User: What chemical problem does the DUF982 domain-containing protein from Rhizobiaceae pose for an antibody Fv?

Target: MTEADFTWNVPVELELPCGLTRRFLNAYDALDFLDAEWPTRRGPAYERALRLCRNALRGARAAELARSAFIAAADEAGMRQCSNPRKQMVSFLPRARSAVA

Starting design: VH: EVQLQESGPSLVKPSQTLSLTCSVTGDSITSHFWSWIRKFPGNKLEYMGYISGAGDVYYHPSLKSRISITRDTSKNQYYLQLNSVTTEDTATYYCARRTYQYWGQGTSVTVSS VL: DIVLTQSPATLSVTPGDSVSLSCRASQSIYRVLHWYQQKSHESPRLLIKYVFIKVSGIPSRFSGSGSGTDFTLSINSVETEDFGMYFCQQREDEPRTFGGGTKLEIK

Predicted complex (target, then binder):
């Protein structure tokens, strides 16, 4: 069993309260963050993410469920999923670039 | 680079309060969870508790009645208080970031009359 | 509390030998088990997290295996720098607990 066997199809990128962006490749990255780096109070979505990330260590199908739960926990905590939308939006939305006035 | 350093007394009398400080550099204590761990004579490690980046605490149940973990974010320090110590609290005390990749050097504390 | 039992307590070997260190949990901890090395007068050093994920900078001769309740740290061709204490730790349930350790010493 290798680290690649547990990698999410699409990484999760979060903007942390400190302003830094953090990238999560799998349930292990998420579990470390939940258990040791969680910056806010812990609500129901956090508890579910913690449980599902632990369960993901049991099988590949559980890995994508854990990803969804982790995103929900981040939403509960006010951490936005970062996909670099500003760069892409500026590239594909010229009108937004010219909205300075 | 993250560095942790324990400080406090090396000798405490029974029934007194053990107070230790962990000074953290290279990282903000609001960004992570921070733990206290102790190592007894005979190499037995015991996880004592943590304080989260949000300030929430967790204490080992066997210590809950006499332990307190607090912090001062302006000094980037967190603290251990252990009340009513006995000779069984003699140990090397470590502070550590909760992922346990970063540990202090440890401070030896003896509880003796 | 989840009890972790490490065996053997002491393992005496010659450099170049390959060894396995055992850690057994009192209940299932799935794969939420970590391994530490502690040399004399040093703080513990995290070697492996989640059974088999090596921390950056850990030599390839170290590997971990197991799941559930039975776990193994393997060192292929022990080097002189590897002697010291080895601890397992579970993070599945609070309080987090450590095993009693295995001392790896030169024969």
């Amino acid at each position: 069993m290798t680290e690649a066997d547990f990698t999410w199809n699409v990484p999760v990128e979060l903007e942390l309260p400190c302003g830094l962006t953090r990238r999560f490749l799998n349930a292990y990255d998420a579990l470390d963050f939940l258990d040791a780096e969680w910056p806010t109070r812990r609500g129901p979505a956090y508890e579910r993410a913690l449980r599902l990330c632990r369960n993901a260590l049991r099988g590949a199908r559980a890995a994508e469920l854990a990803r969804s739960a982790f995103i929900a926990a981040a939403d509960e905590a006010g951490m936005r999923q970062c996909s670099n939308p500003r760069k892409q939006m500026v590239s594909f939305l010229p009108r937004a670039r010219s909205a300075v006035a | 680079e993250v560095q942790l350093q324990e400080s406090g007394p090396s000798l405490v009398k029974p029934s007194q309060t053990l107070s230790l400080t962990c000074s953290v550099t290279g990282d903000s204590i609001t960004s992570h969870f921070w733990s206290w761990i102790r190592k007894f004579p005979g190499n037995k490690l015991e996880y004592m508790g943590y304080i989260s980046g949000a300030g929430d605490v967790y204490y080992h149940p066997s210590l809950k009645s006499r332990i307190s973990i607090t912090r001062d974010t302006s000094k980037n320090q967190y603290y251990l208080q252990l009340n009513s110590v006995t000779t069984e609290d003699t140990a090397t005390y470590y502070c550590a970031r909760r992922t346990y990749q970063y540990w202090g050097q440890g401070t030896s504390v003896t509880v003796s009359s | 509390d989840i009890v972790l039992t490490q065996s053997p307590a002491t393992l005496s070997v010659t450099p170049g030998d390959s060894v396995s260190l055992s850690c057994r949990a009192s209940q299932s901890i799935y794969r939420v088990l970590h391994w530490y090395q502690q040399k004399s007068h040093e703080s513990p050093r995290l070697l492996i997290k989640y059974v088999f994920i090596k921390v950056s900078g850990i030599p390839s001769r170290f590997s971990g295996s197991g799941s559930g309740t039975d776990f193994t740290l393997s060192i292929n061709s022990v080097e002189t720098e590897d002697f010291g204490m080895y601890f397992c730790q579970q993070r599945e349930d609070e309080p987090r607990t450590f095993g009693g350790g295995t001392k790896l010493e030169i024969k």

Reply: The site mixes opposite charges: helical D32, D35 and E37 are acidic, while loop residues R41 and R42 and helical R54 and R58 are basic. A binder must accommodate both, along with hydrophobic Y28, W38 and P39. Numbering is sequential along each chain, and residues without a heavy or light label are the target's. All structures and outcomes here are computed predictions, unchecked by experiment.

User: Do heavy D56L and light R91N leave binding intact?

Reply: No, predicted binding is severely impaired. Heavy D56 in CDR-H2 forms a salt bridge with R41, which leucine cannot do; light R91 in CDR-L3 only grazes D32, D35 and R54. The mutant has no reliable pose, so the cause is uncertain.

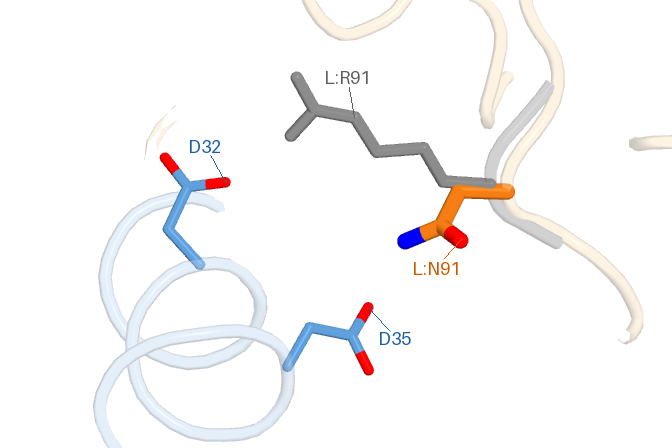
Light R91N near D32 and D35, overlaid on the earlier pose, with the old side chain gray, the new orange and target residues blue. These views use one predicted model apiece and draw its polar contacts as dashes; only those that persist from model to model count as bonds in the text.

User: Are heavy G53N and light R31L an improvement or a regression?

Reply: A large predicted regression, again without a trustworthy pose. Heavy G53 in CDR-H2 skims W38 and P39. Light R31 in CDR-L1 rests on M1 and L57 and hydrogen-bonds to the L57 backbone, a bond leucine's side chain cannot supply.

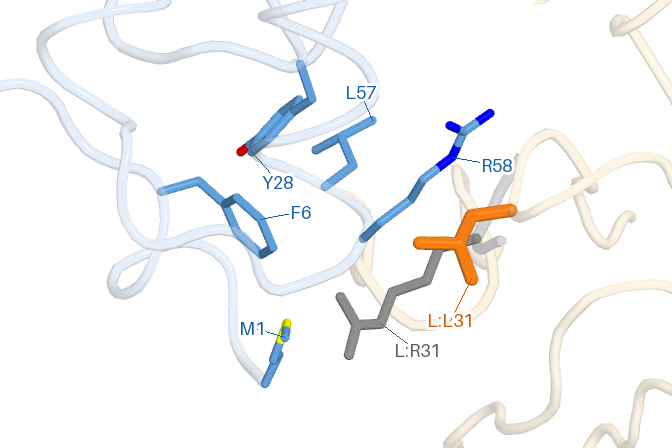
Light R31L with M1, F6, Y28, L57 and R58.

User: Is the target bound less tightly after heavy G53V, heavy D56E and light E92W?

Reply: No, more tightly in the prediction, and this becomes the incumbent. Valine nestles against E37, W38 and P39, which glycine scarcely reaches. Glutamate, longer than aspartate, bridges R42 as well as R41. In CDR-L3, tryptophan trades a salt bridge with R54 for packing against it. No single edit can be credited.

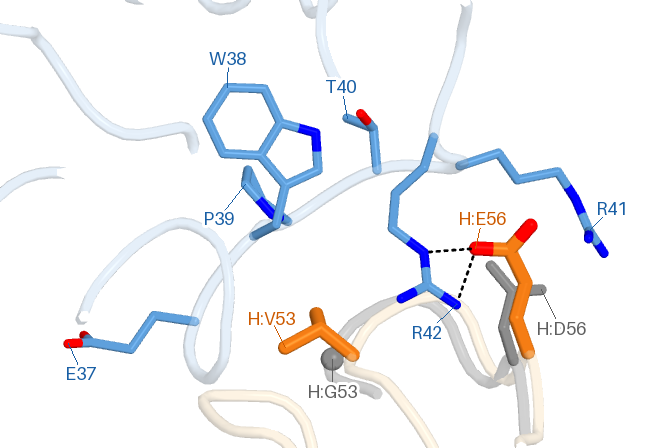
Heavy D56E and G53V beside E37 through R42.

User: What do heavy S52D, A54H and T99G do to affinity?

Reply: They lower predicted affinity sharply. In CDR-H2, histidine retains alanine's packing on T40 and R41 and adds backbone hydrogen bonds, but aspartate loses serine's faint touch on R42. Position 99 in CDR-H3 still grazes A36. Heavy V53 leaves E37 and W38, and heavy E56 stops packing against R41, suggesting a displaced loop.

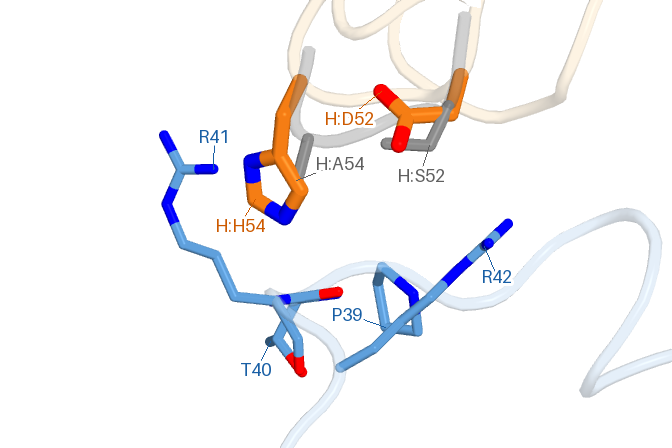
Heavy A54H and S52D beside P39 through R42.

User: Briefly, what is the expected effect of heavy F33Y, heavy E56M and light R91I?

Reply: Much weaker binding is expected. In CDR-H1, tyrosine keeps phenylalanine's contacts along D35 through W38, adding hydrogen bonds to R42 and the W38 backbone. Isoleucine hardly meets the target. Neutral methionine gives up both arginine salt bridges, plausibly the main cost.

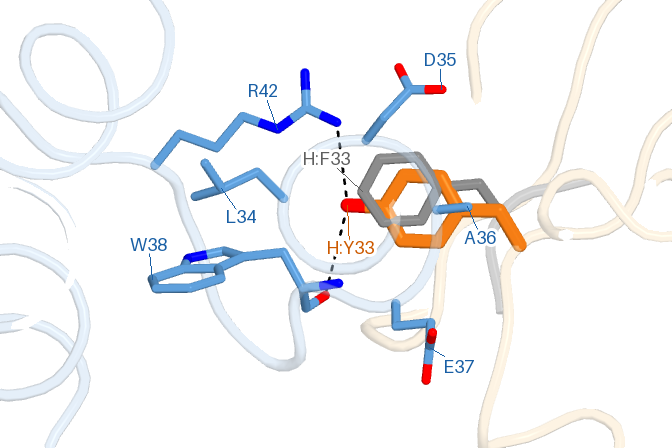
Heavy F33Y with L34 through W38 and R42.

User: Do heavy F33Y, heavy Y100K and light Y30F let the binder engage more strongly?

Reply: No, less strongly, as modelled. Heavy Y33 again gains hydrogen bonds but loses D35 packing and the A36 backbone bond, while heavy E56 loses its R42 bridge. The hydroxyl may compete for that arginine. Heavy 100 in CDR-H3 makes no lasting contact either way, and light 30 in CDR-L1 stays against R58.

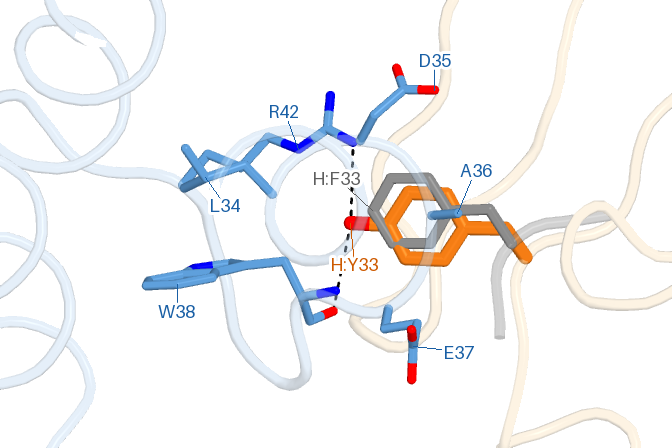
Heavy F33Y alongside L34 through W38 and R42.

User: Does binding survive light Y50F, R91S and W92F?

Reply: Yes, predicted binding is essentially untouched, and the incumbent stays. In CDR-L2, phenylalanine keeps tyrosine's packing on Y28, L31 and L57 but drops the D32 hydrogen bond. Light 91 and 92 now make backbone hydrogen bonds to R54, and light Y30 gains R54 and N55 contacts, perhaps compensating.

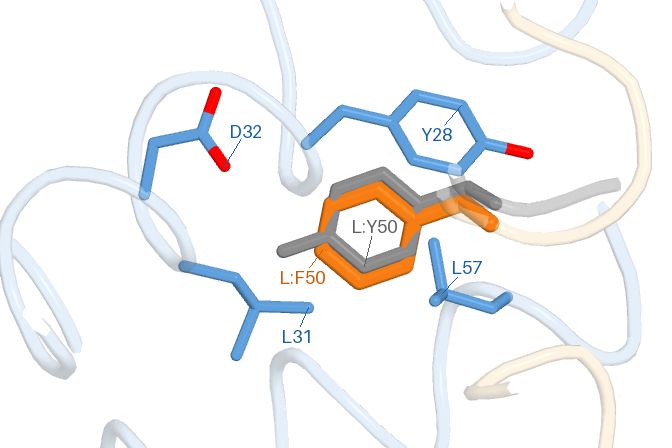
Light Y50F with Y28, L31, D32 and L57.

User: Are heavy S31T, V53L and E56L a step forward or back?

Reply: A long step back in the prediction, with no dependable pose. Heavy S31 in CDR-H1 only brushes A36 and E37. Leucine might crowd valine's place against W38 and P39, and at 56 it cannot pair with the arginines.

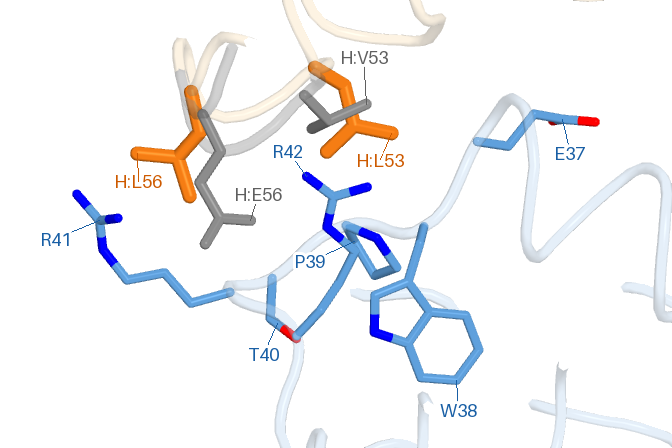
Heavy V53L and E56L overlaid on the earlier pose, beside E37 through R42.

User: Does the hold loosen with heavy Q101D and light F52K?

Reply: No, it is predicted to tighten, and both edits enter the incumbent. In CDR-L2, lysine abandons phenylalanine's packing on T2, E3 and Y28; heavy 101 in CDR-H3 has no persistent contact before or after. Light D93 gains a salt bridge with R54, but the edited residues' own contacts do not explain the improvement.

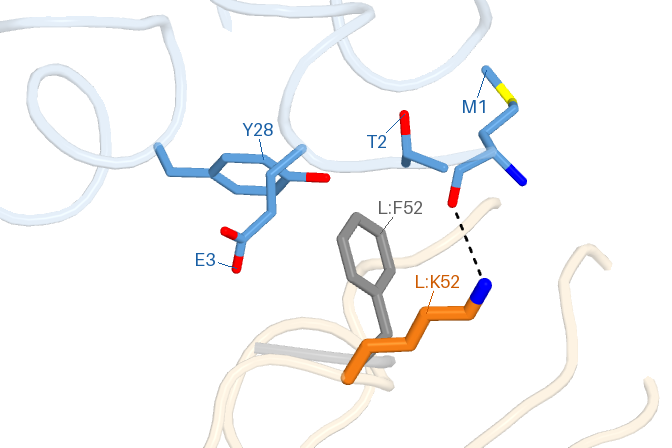
Light F52K with M1, T2, E3 and Y28.

User: How does affinity respond to heavy T99K, light Y30Q and light W92Y?

Reply: Computed affinity falls steeply. Where threonine grazes A36, lysine reaches D32 and bridges E37, but approaches the like-charged R22. Glutamine loses the ring's packing on R58, while tyrosine preserves tryptophan's R54 contacts. CDR-H2 also loses contacts with W38, T40 and R42, so the new bridge may come at a price.

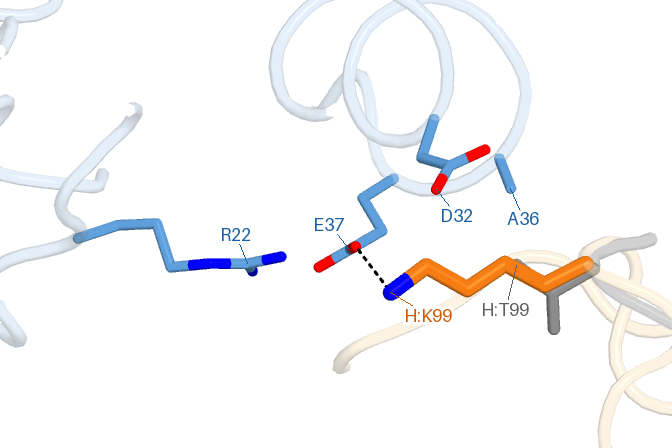
Heavy T99K with R22, D32, A36 and E37.

User: In short, what should heavy F33K, heavy E56W and light R96A do?

Reply: They are expected to diminish binding greatly. They remove the ring lying along D35 through W38, the acid pairing with R42, and the CDR-L3 arginine bridging D35. No credible pose emerges to separate these effects.

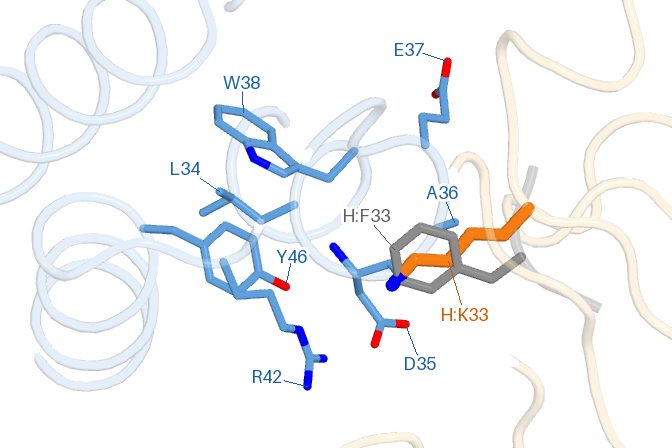
Heavy F33K with L34 through W38, R42 and Y46.

User: Is engagement stronger with heavy Y50R, light Y30S and light Y50S?

Reply: No, it is predicted to be far weaker, with the pose unresolved. Heavy Y50 in CDR-H2 hydrogen-bonds to R42, which arginine could repel. The serines are probably too small to replace the rings against R58 and against Y28, L31 and L57.

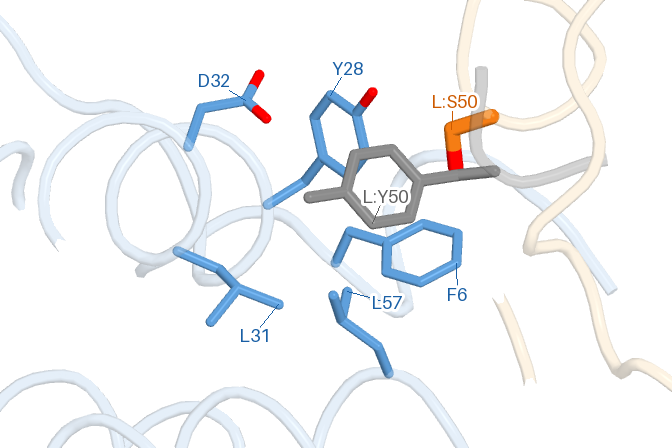
Light Y50S with F6, Y28, L31, D32 and L57.

User: Do heavy H32R, light Y30F and light I53V preserve binding?

Reply: No, they impair modelled binding. In CDR-H1, arginine adds a salt bridge to histidine's E37 packing, and light F30 still meets R58. However, the shorter valine in CDR-L2 loses E3 and Y28, and light D93 loses its R54 bridge, possibly outweighing that gain.

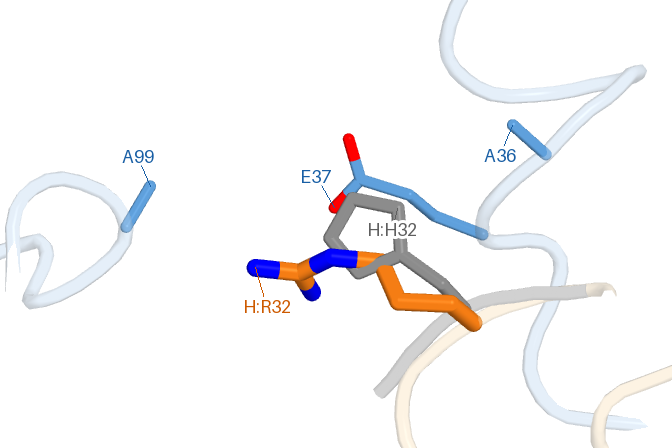
Heavy H32R with A36, E37 and A99.

User: Are heavy Y100L, light I53Q and light R91K better or worse than the incumbent?

Reply: Better, by prediction, and all three carry forward. Heavy 100 stays clear of the target, glutamine only brushes E3 and Y28 where isoleucine packs, and lysine newly grazes D35 and R54. The benefit may be indirect: heavy E56 gains packing against R42, and heavy R98 in CDR-H3 against D35.

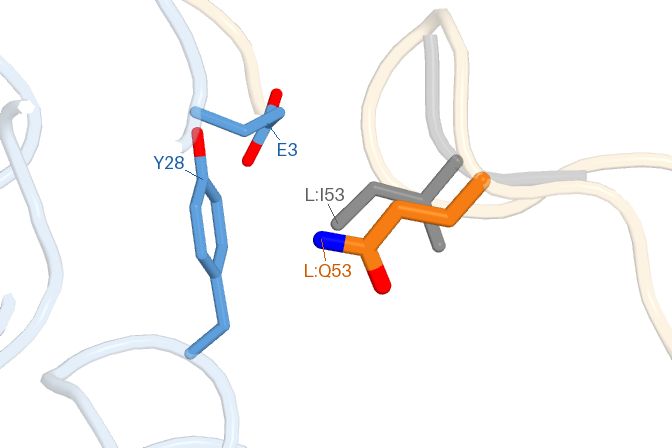
Light I53Q with E3 and Y28.

User: Is binding less tight after heavy S52R, V53G and R98S?

Reply: Yes, far less tight in the model. Arginine at 52 presses on R42, which serine merely grazes, bringing like charges together. Glycine surrenders the W38 and P39 packing, and serine at 98 loses A36 along with the salt bridge and backbone hydrogen bond to D35.

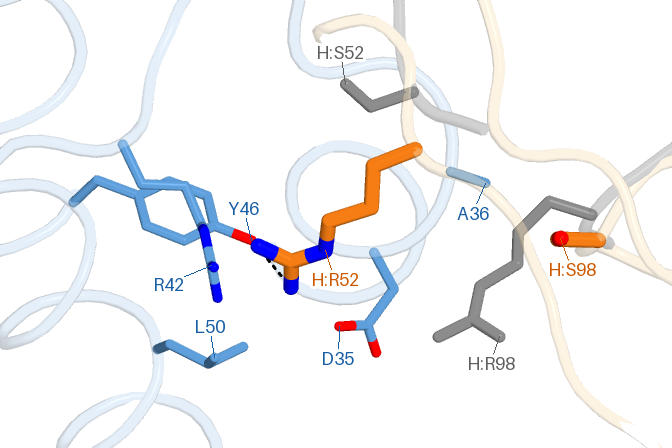
Heavy S52R and R98S with D35, A36, R42, Y46 and L50.

User: What happens to affinity with light Y30S, Y50S and R96K?

Reply: Predicted affinity drops heavily, and no pose is convincing. The serines again remove rings that meet R58, Y28, D32 and L57. Lysine keeps the charge facing D35, though it may not reproduce arginine's geometry.

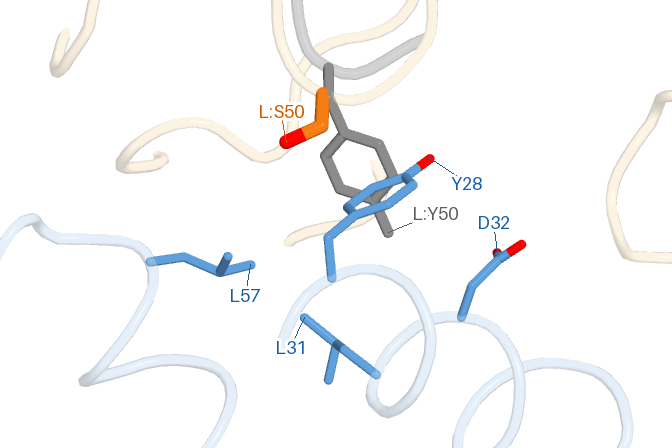
Light Y50S with Y28, L31, D32 and L57.

User: Which design is best overall, and what does this target want?

Reply: The incumbent carrying heavy G53V, D56E, Y100L and Q101D with light F52K, I53Q, R91K and E92W. It is predicted to bind far better than the start, with a confidently modelled interface.

Final design: VH: EVQLQESGPSLVKPSQTLSLTCSVTGDSITSHFWSWIRKFPGNKLEYMGYISVAGEVYYHPSLKSRISITRDTSKNQYYLQLNSVTTEDTATYYCARRTLDYWGQGTSVTVSS VL: DIVLTQSPATLSVTPGDSVSLSCRASQSIYRVLHWYQQKSHESPRLLIKYVKQKVSGIPSRFSGSGSGTDFTLSINSVETEDFGMYFCQQKWDEPRTFGGGTKLEIK

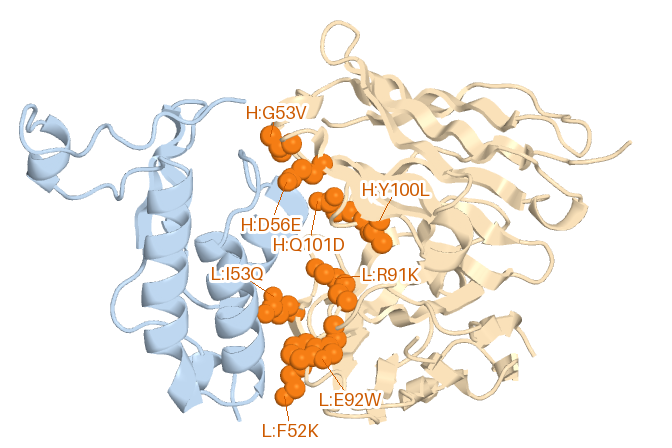
The final complex, target pale blue and binder pale orange, with side chains that differ from the start as orange spheres.

The predictions favor matching charges locally: glutamate at heavy 56 for R41 and R42, arginines at heavy 98 and light 96 for D35, light K49 for D32, and light D93 for R54. They favor compact valine at heavy 53 against W38 and P39, phenylalanine at heavy 33 along D35 through W38, and heavy Y50 bonding to R42. Light R31 holds the L57 backbone, and aromatic rings at light 30, 50 and 92 cover R58, Y28 and R54 respectively.

Avoid hydrophobic replacements at heavy 56, positive charges near R42 or R22, and shrinking the light-chain tyrosines to serine. Added hydrogen bonds or salt bridges can accompany weaker predicted binding when existing contacts are lost. Because every mutant combines edits, these preferences remain inferences.